Fitting a nanobody to a DUF4242 domain protein

How can a binder cover greasy side chains while satisfying the charged and polar groups right beside them? That is the problem posed by our site on a DUF4242 domain-containing protein from an unclassified Mesorhizobium. Its helices and loops mix hydrocarbon with carboxylates, an amide and exposed backbone, and burying a polar group without a partner is costly.

Target sequence, possibly one domain of the protein: MQKYIIERAIPKVGTFEREQLREASRVSNTVLAELGPEIQWVESFVAEDKTFCVYLAKDEEIIQRHAKMSGFPATKITQVKRLFDPTTAHAGA

Starting nanobody: DVQLQESGGGLVQAGGSLRLSCAASGSISLFYEMGWWRQAPGKEREFVARIDKDGTTKLADSVKGRFTISIDSAENTLALQMNRLKPEDTAVYYCFAELFRDYWGQGTQVTVSS

Predicted complex (target, then binder):
């Protein structure tokens, strides 16, 4: 499975309350259950007018299917190639 | 998932009035915006009216002064009051709501006879 970051332009999503985010989560989870194990939602970061959603998926195509079925926008889909953090400065990291 | 259900459609004489309602299976306070669209046979779906969370409304020019959109918080419904109906108002009317995506009802038929 590959890691992807999906940007979703959702006007004023940064103002969504717990109840609104709960509804969005329910819709996503229903679609994920239908699509099966080749796609997994890890977490989402909510900014003012967009989200950054972290997914594990077989490919970009199943991410686009999830977006079509759920109605969530998929403004930009970026495959994560590798990760680095402050510990990467050390040998053997 | 929230579902939208329209009611109140039917047959009415020109010059008459009709009130459409849209019920939501969850709280309508979830939505940033709600409204009504309509589609006449052989035509594109067109905007009728909308109301946002603050109560600000907008109506299409073709229905201004005749139609009123409102929210009934106690009944958890969106309403469209349609007065001085014309044969040109004949269409299927769809309830619409917006959050992270668009939600649509199944539609209710309004037929205005001469």

All structures and binding outcomes here come from computation, not measurement. Numbering runs sequentially along each chain rather than following an antibody scheme.

The target presents Glu19, Gln20, Glu23, Ala24, Val27 and Ser70 from helices, and Ile10, Phe16, Gly71 and Phe72 from loops. The nanobody meets them with CDR1, CDR3 and its amino terminus. Each trial makes substitutions in the best nanobody so far, called the reference, and is compared with it.

Trial 1 combines K53D in CDR2 with F100V in CDR3. Lys53 only grazes target Gln20, while Phe100 lies against target Ile10, Phe16, Glu23, Ala24, Val27 and Phe72. Predicted binding is greatly reduced, and no reliable pose emerges. Valine may be too small to fill the ring's place, though the pairing prevents us from assigning blame.

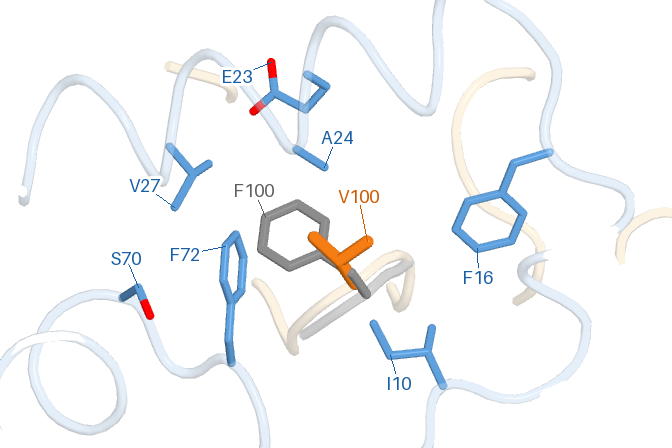
F100V near target Ile10, Phe16, Val27 and Phe72, with the old side chain gray, the new one orange and target residues blue. Throughout, dashed lines are the polar contacts of just the one model drawn; a bond that most other predictions lack is treated as absent in the text.

Trial 2 tests L99Y in CDR3, where leucine rests on target Phe16, Gln20 and Glu23. The variant comes out far behind in the prediction, with its placement uncertain. A rigid ring tipped with a hydroxyl probably fits poorly in the space leucine occupies.

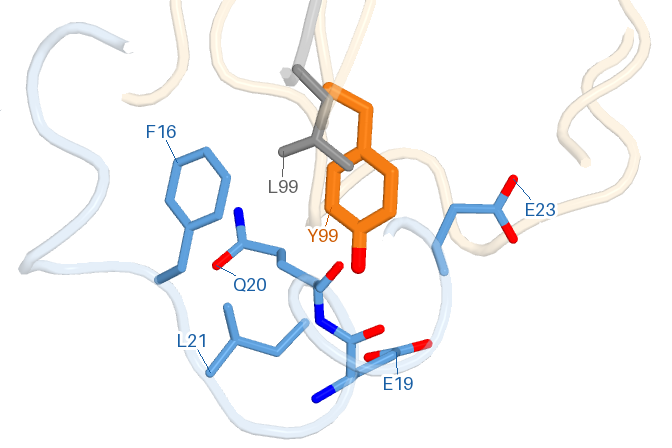
L99Y overlaid on the reference pose, near target Phe16, Gln20 and Glu23.

Trial 3, L99S, puts a small polar side chain against those same target residues. Predicted affinity falls sharply, and the model cannot settle on a complex. Serine presumably leaves uncovered the hydrocarbon surface that leucine buries.

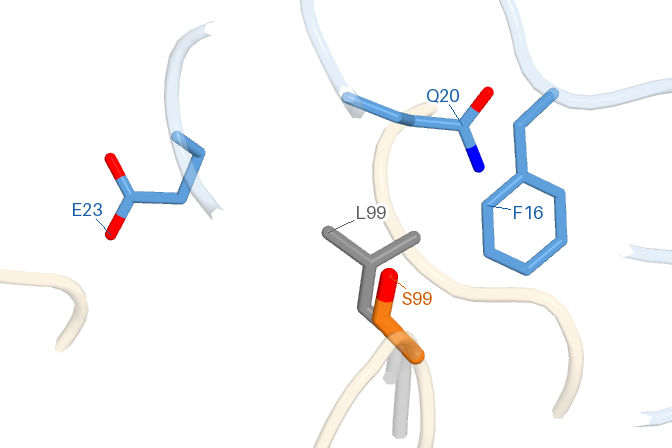
L99S beside target Phe16, Gln20 and Glu23.

Trial 4 pairs Y32S in CDR1 with R101Q in CDR3. Tyr32 brushes target Lys12, and Arg101 lies on target Val27 and Gly71 while hydrogen bonding to the backbone of Ser70. The modelled interface deteriorates badly, leaving no dependable pose. Glutamine may lack the reach for that bond, but either change could be responsible.

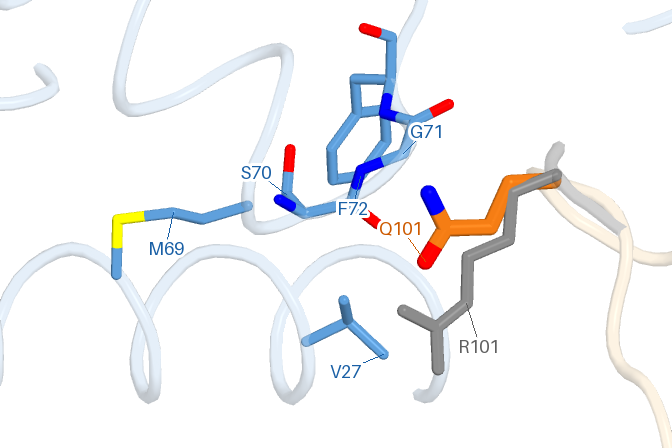
R101Q overlaid on the reference pose, near target Val27, Ser70 and Gly71.

Trial 5 makes Y32K and K53D, replacing residues that lightly touch target Lys12 and Gln20, respectively. This nanobody is predicted to bind much more weakly and has no clear docking position. Such faint original contacts do not explain the loss, although a new lysine near target Lys12 might be repelled.

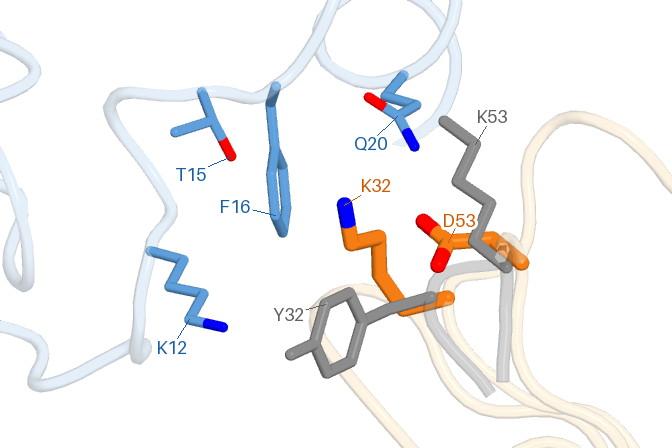
Y32K and K53D with target Lys12, Thr15, Phe16 and Gln20.

Trial 6 joins L30F in CDR1 to Y103Q in CDR3. Leu30 sits against target Glu19 and Gln20, with a backbone hydrogen bond to the latter, and Tyr103 hydrogen bonds to target Glu23. Predicted binding drops steeply. With no trustworthy pose, we cannot separate possible crowding at position 30 from a lost bond at 103.

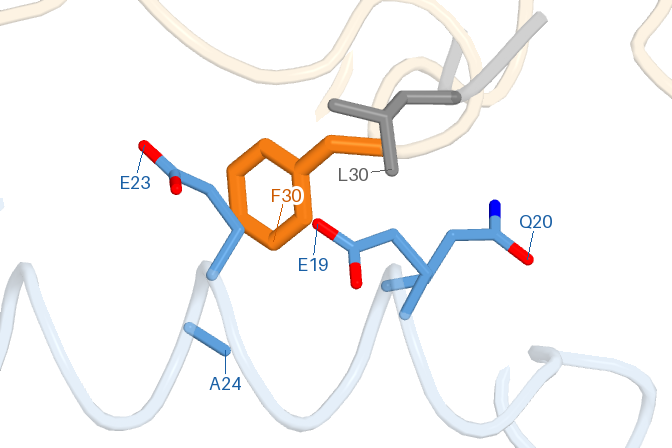
L30F near target Glu19, Gln20 and Glu23.

Trial 7 makes L30N alone, changing the side chain that covers target Glu19 and Gln20. It finishes well behind in the prediction, without a settled pose. Asparagine is close to leucine in size, so polarity is the likely trouble. Glutamate and glutamine have hydrocarbon stems, and a nonpolar neighbor can suit them.

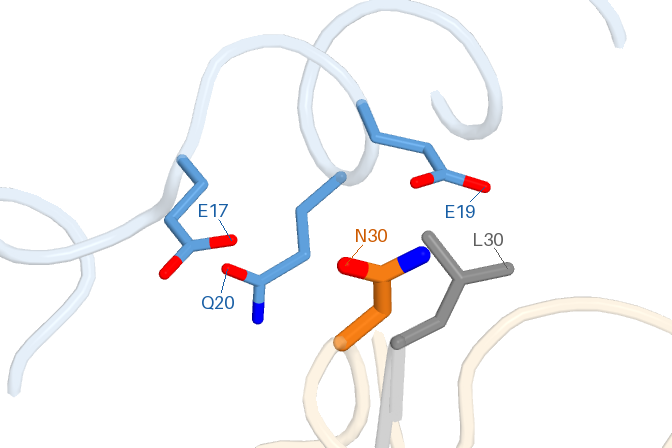
L30N beside target Glu17, Glu19 and Gln20.

Trial 8, Y103F, removes only the hydroxyl from the tyrosine that bonds to target Glu23. Predicted affinity falls, though less drastically than in the preceding trials, and the pose is uncertain. Because the ring remains, we can infer that the hydroxyl itself contributes.

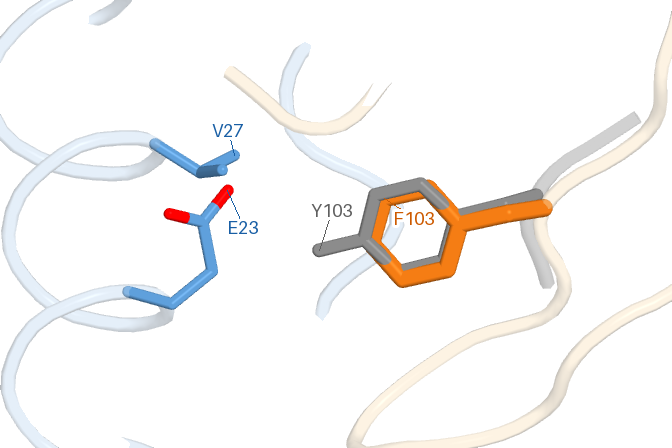
Y103F with target Glu23 and Val27.

Trial 9 reverses a charge in CDR3 with E98R, at a residue that has no persistent contact with the target. Predicted binding is essentially unchanged, so the reference stays. Arg98 makes no lasting contact either. Elsewhere, binder Leu30 gains packing on target Glu23, and Arg101 trades target Val27 for packing on Ser70. Binder Asp1 loses touch with target Val27, and Val2 loses its backbone hydrogen bond to target Glu23. These shifts may roughly cancel.

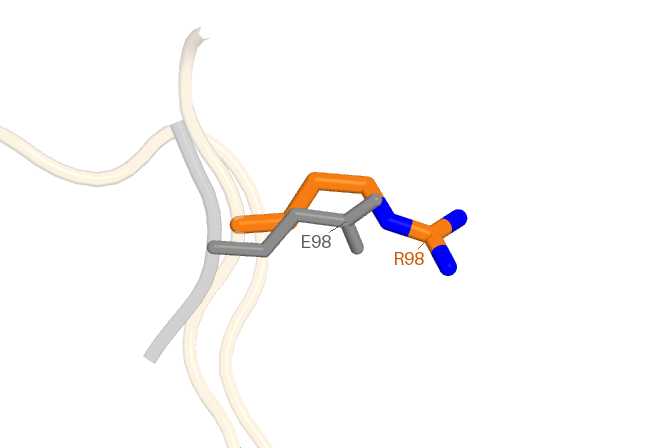
E98R, with no target residue close enough to draw.

Trial 10 combines Y32K, at the light contact with target Lys12, and L99N, at the contact with target Phe16, Gln20 and Glu23. The modelled interface deteriorates severely, and no convincing complex forms. Asparagine may share serine's difficulty at position 99, but the added lysine clouds that reading.

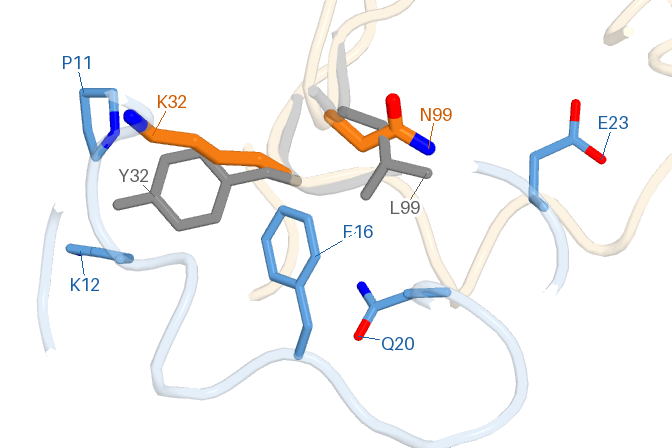
L99N and Y32K overlaid on the reference pose, near target Lys12, Phe16, Gln20 and Glu23.

Trial 11, Y103N, offers a shorter hydrogen bond donor in place of the tyrosine that reaches target Glu23. Much weaker binding is predicted, with no firm placement. Taken with Y103F, this suggests that both the donor and the ring that positions it matter.

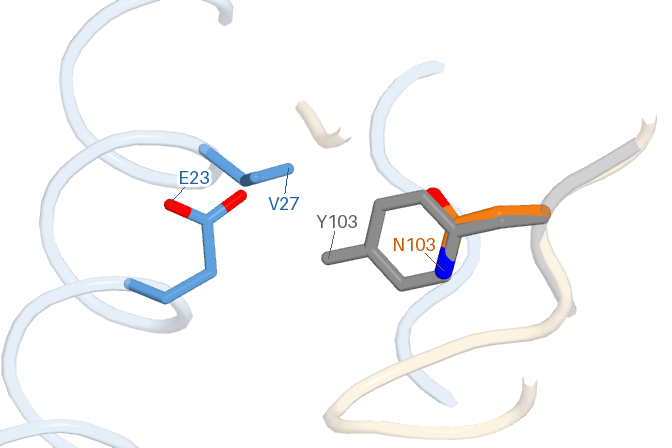
Y103N overlaid on the reference pose, near target Glu23 and Val27.

Trial 12 moves a hydroxyl between rings through Y32F and F100Y. Tyr32 skims target Lys12, whereas Phe100 nestles among target Ile10, Phe16, Val27, Phe72 and their neighbors. The pair comes out far behind in the prediction and yields no reliable pose. A hydroxyl may be unwelcome in that largely nonpolar patch, but neither change is isolated.

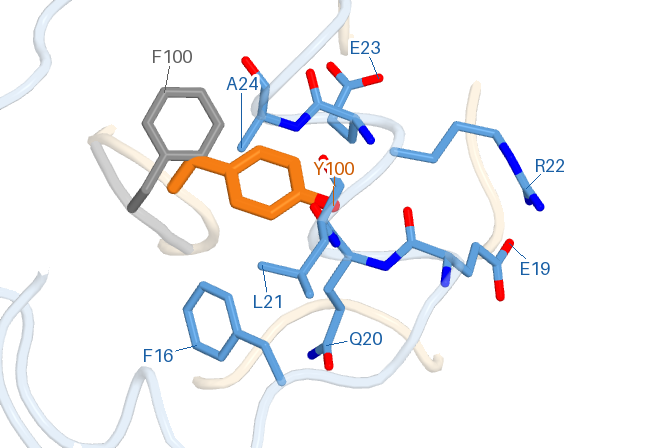
F100Y overlaid on the reference pose, near target Phe16, Gln20, Glu23 and Ala24.

Trial 13 tests R101L, replacing the arginine that spans target Val27 and Gly71 and bonds to the Ser70 backbone. Predicted affinity plunges, and the binding position is unresolved. Leucine offers hydrocarbon but no side-chain donor, so arginine's length and polar tip probably both serve here.

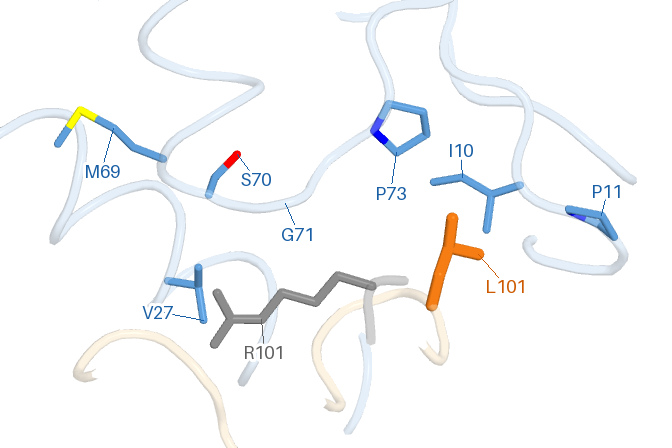
R101L near target Val27, Ser70 and Gly71.

Trial 14 makes S27L and L30F in CDR1. Binder Ser27 has no regular target contact, while Leu30 covers target Glu19 and Gln20. Predicted binding is strongly reduced, again without a credible pose. Both variants carrying Phe30 fare poorly, which casts suspicion on the ring without establishing it as the cause.

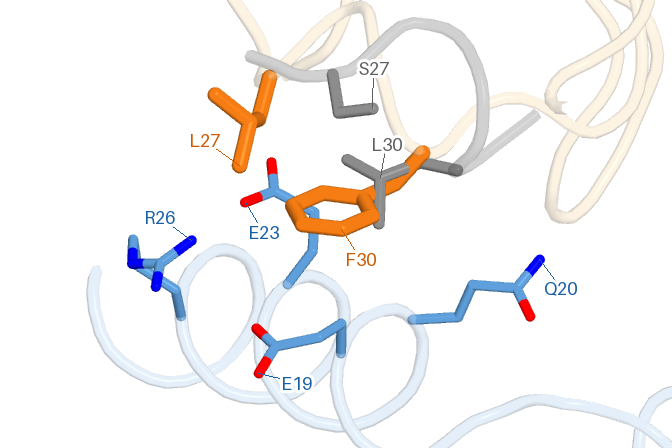
L30F and S27L with target Glu19, Gln20, Glu23 and Arg26.

Trial 15 couples L30H with R101F, altering the contacts with target Glu19 and Gln20 and with target Val27, Ser70 and Gly71. The variant is predicted to bind far more weakly, and its pose is indeterminate. Histidine brings polarity to position 30 and phenylalanine removes the donor at 101, so either could account for this.

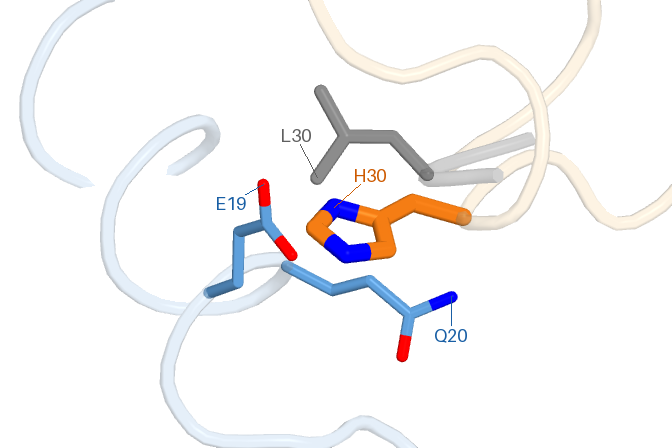
L30H overlaid on the reference pose, beside target Glu19 and Gln20.

Trial 16 combines L30I with K53D. Leu30 lies on target Glu19 and Gln20, and Lys53 just reaches Gln20. Predicted affinity rises, and the variant becomes the reference, carrying both substitutions forward. Ile30 keeps leucine's packing and backbone hydrogen bond and also touches target Glu23, while Asp53 has no stable contact. Branching closer to the backbone may fit the target helix better, but the credit belongs to the pair. Notice that K53D, present in trials 1 and 5, is tolerated in this company.

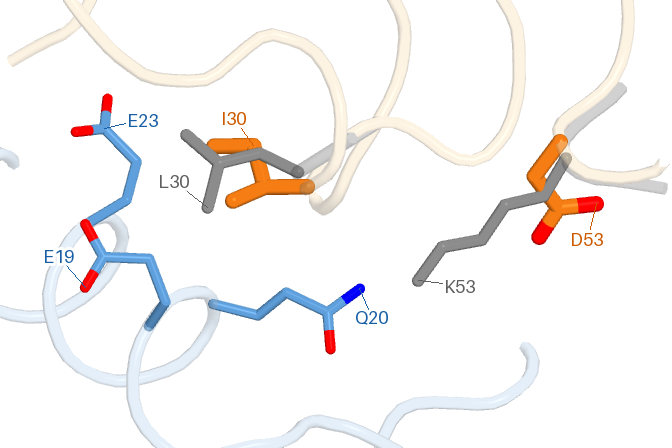
L30I and K53D with target Glu19, Gln20 and Glu23.

Trial 17 makes Y32L. In the current reference, Tyr32 packs against target Lys12 and Phe16 and hydrogen bonds to Thr15 and the Lys12 backbone. The modelled interface improves, so Leu32 joins the reference. It retains only the contact with target Phe16, which binder Phe100 no longer touches. The shorter contact list does not explain the gain. Perhaps leucine suits Phe16 better, and tyrosine's hydrogen bonds barely repay the cost of displacing water.

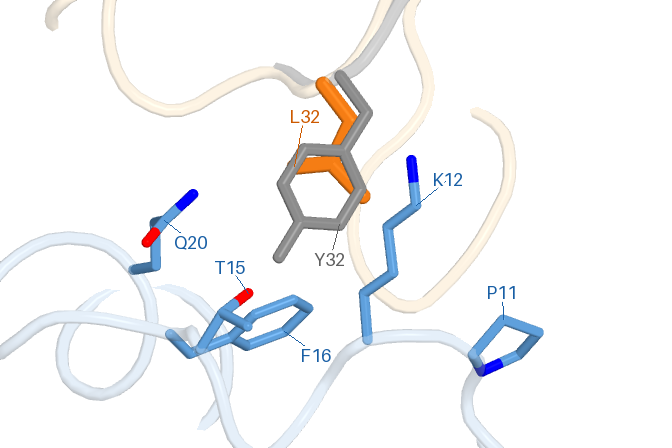
Y32L near target Lys12, Thr15 and Phe16.

Trial 18, L99G, removes the side chain that rests on target Phe16, Gln20 and Glu23. Predicted binding is heavily reduced, no secure pose remains, and the reference stands. Glycine probably leaves a gap and loosens CDR3. Larger, smaller and more polar replacements all point to a close fit for leucine.

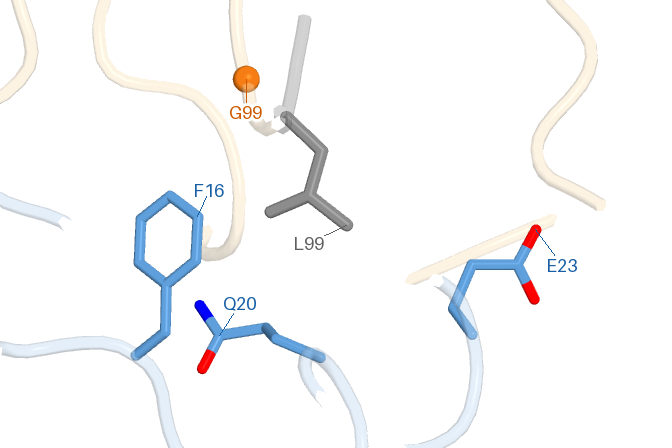
L99G beside target Phe16, Gln20 and Glu23.

The best design overall carries L30I, Y32L and K53D. It comes out far ahead of the starting nanobody in the prediction, although confidence in its modelled interface is only moderate.

Final nanobody: DVQLQESGGGLVQAGGSLRLSCAASGSISIFLEMGWWRQAPGKEREFVARIDDDGTTKLADSVKGRFTISIDSAENTLALQMNRLKPEDTAVYYCFAELFRDYWGQGTQVTVSS

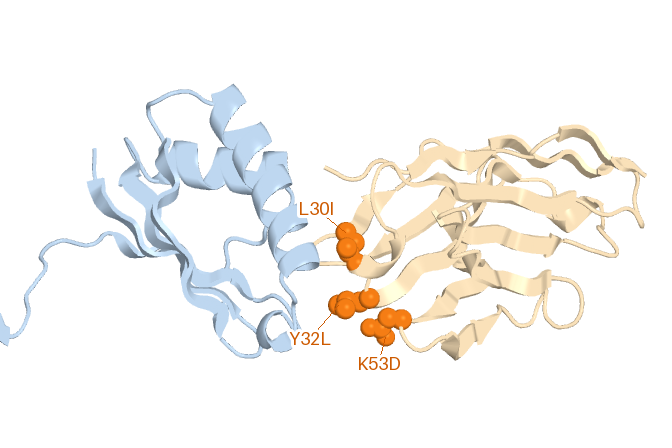
The whole final complex, with the target pale blue, the binder pale orange and side chains that differ from the start as orange spheres.

What does this target want from a binder? The predictions favor medium-sized aliphatic side chains around target Phe16 and the stems of Glu19, Gln20 and Glu23, supplied by binder Ile30, Leu32 and Leu99. They also favor keeping Phe100 against target Ile10, Ala24, Val27 and Phe72, although that position is only ever changed alongside another.

For the polar groups, the predictions favor long donors: binder Arg101 for the target Ser70 backbone, and Tyr103 for target Glu23. Backbone hydrogen bonds from binder Val2 to target Glu23 and from binder Ile30 to target Gln20 complete the arrangement. Binder position 98 tolerates a charge reversal, and Asp53 is acceptable without any demonstrated benefit of its own.

The changes to avoid, on these predictions, are polar side chains at binder positions 30 and 99, a much larger or smaller residue at 99, and the removal or shortening of the donors at 101 and 103. Rings at position 30 are also suspect, on the weaker evidence of paired substitutions.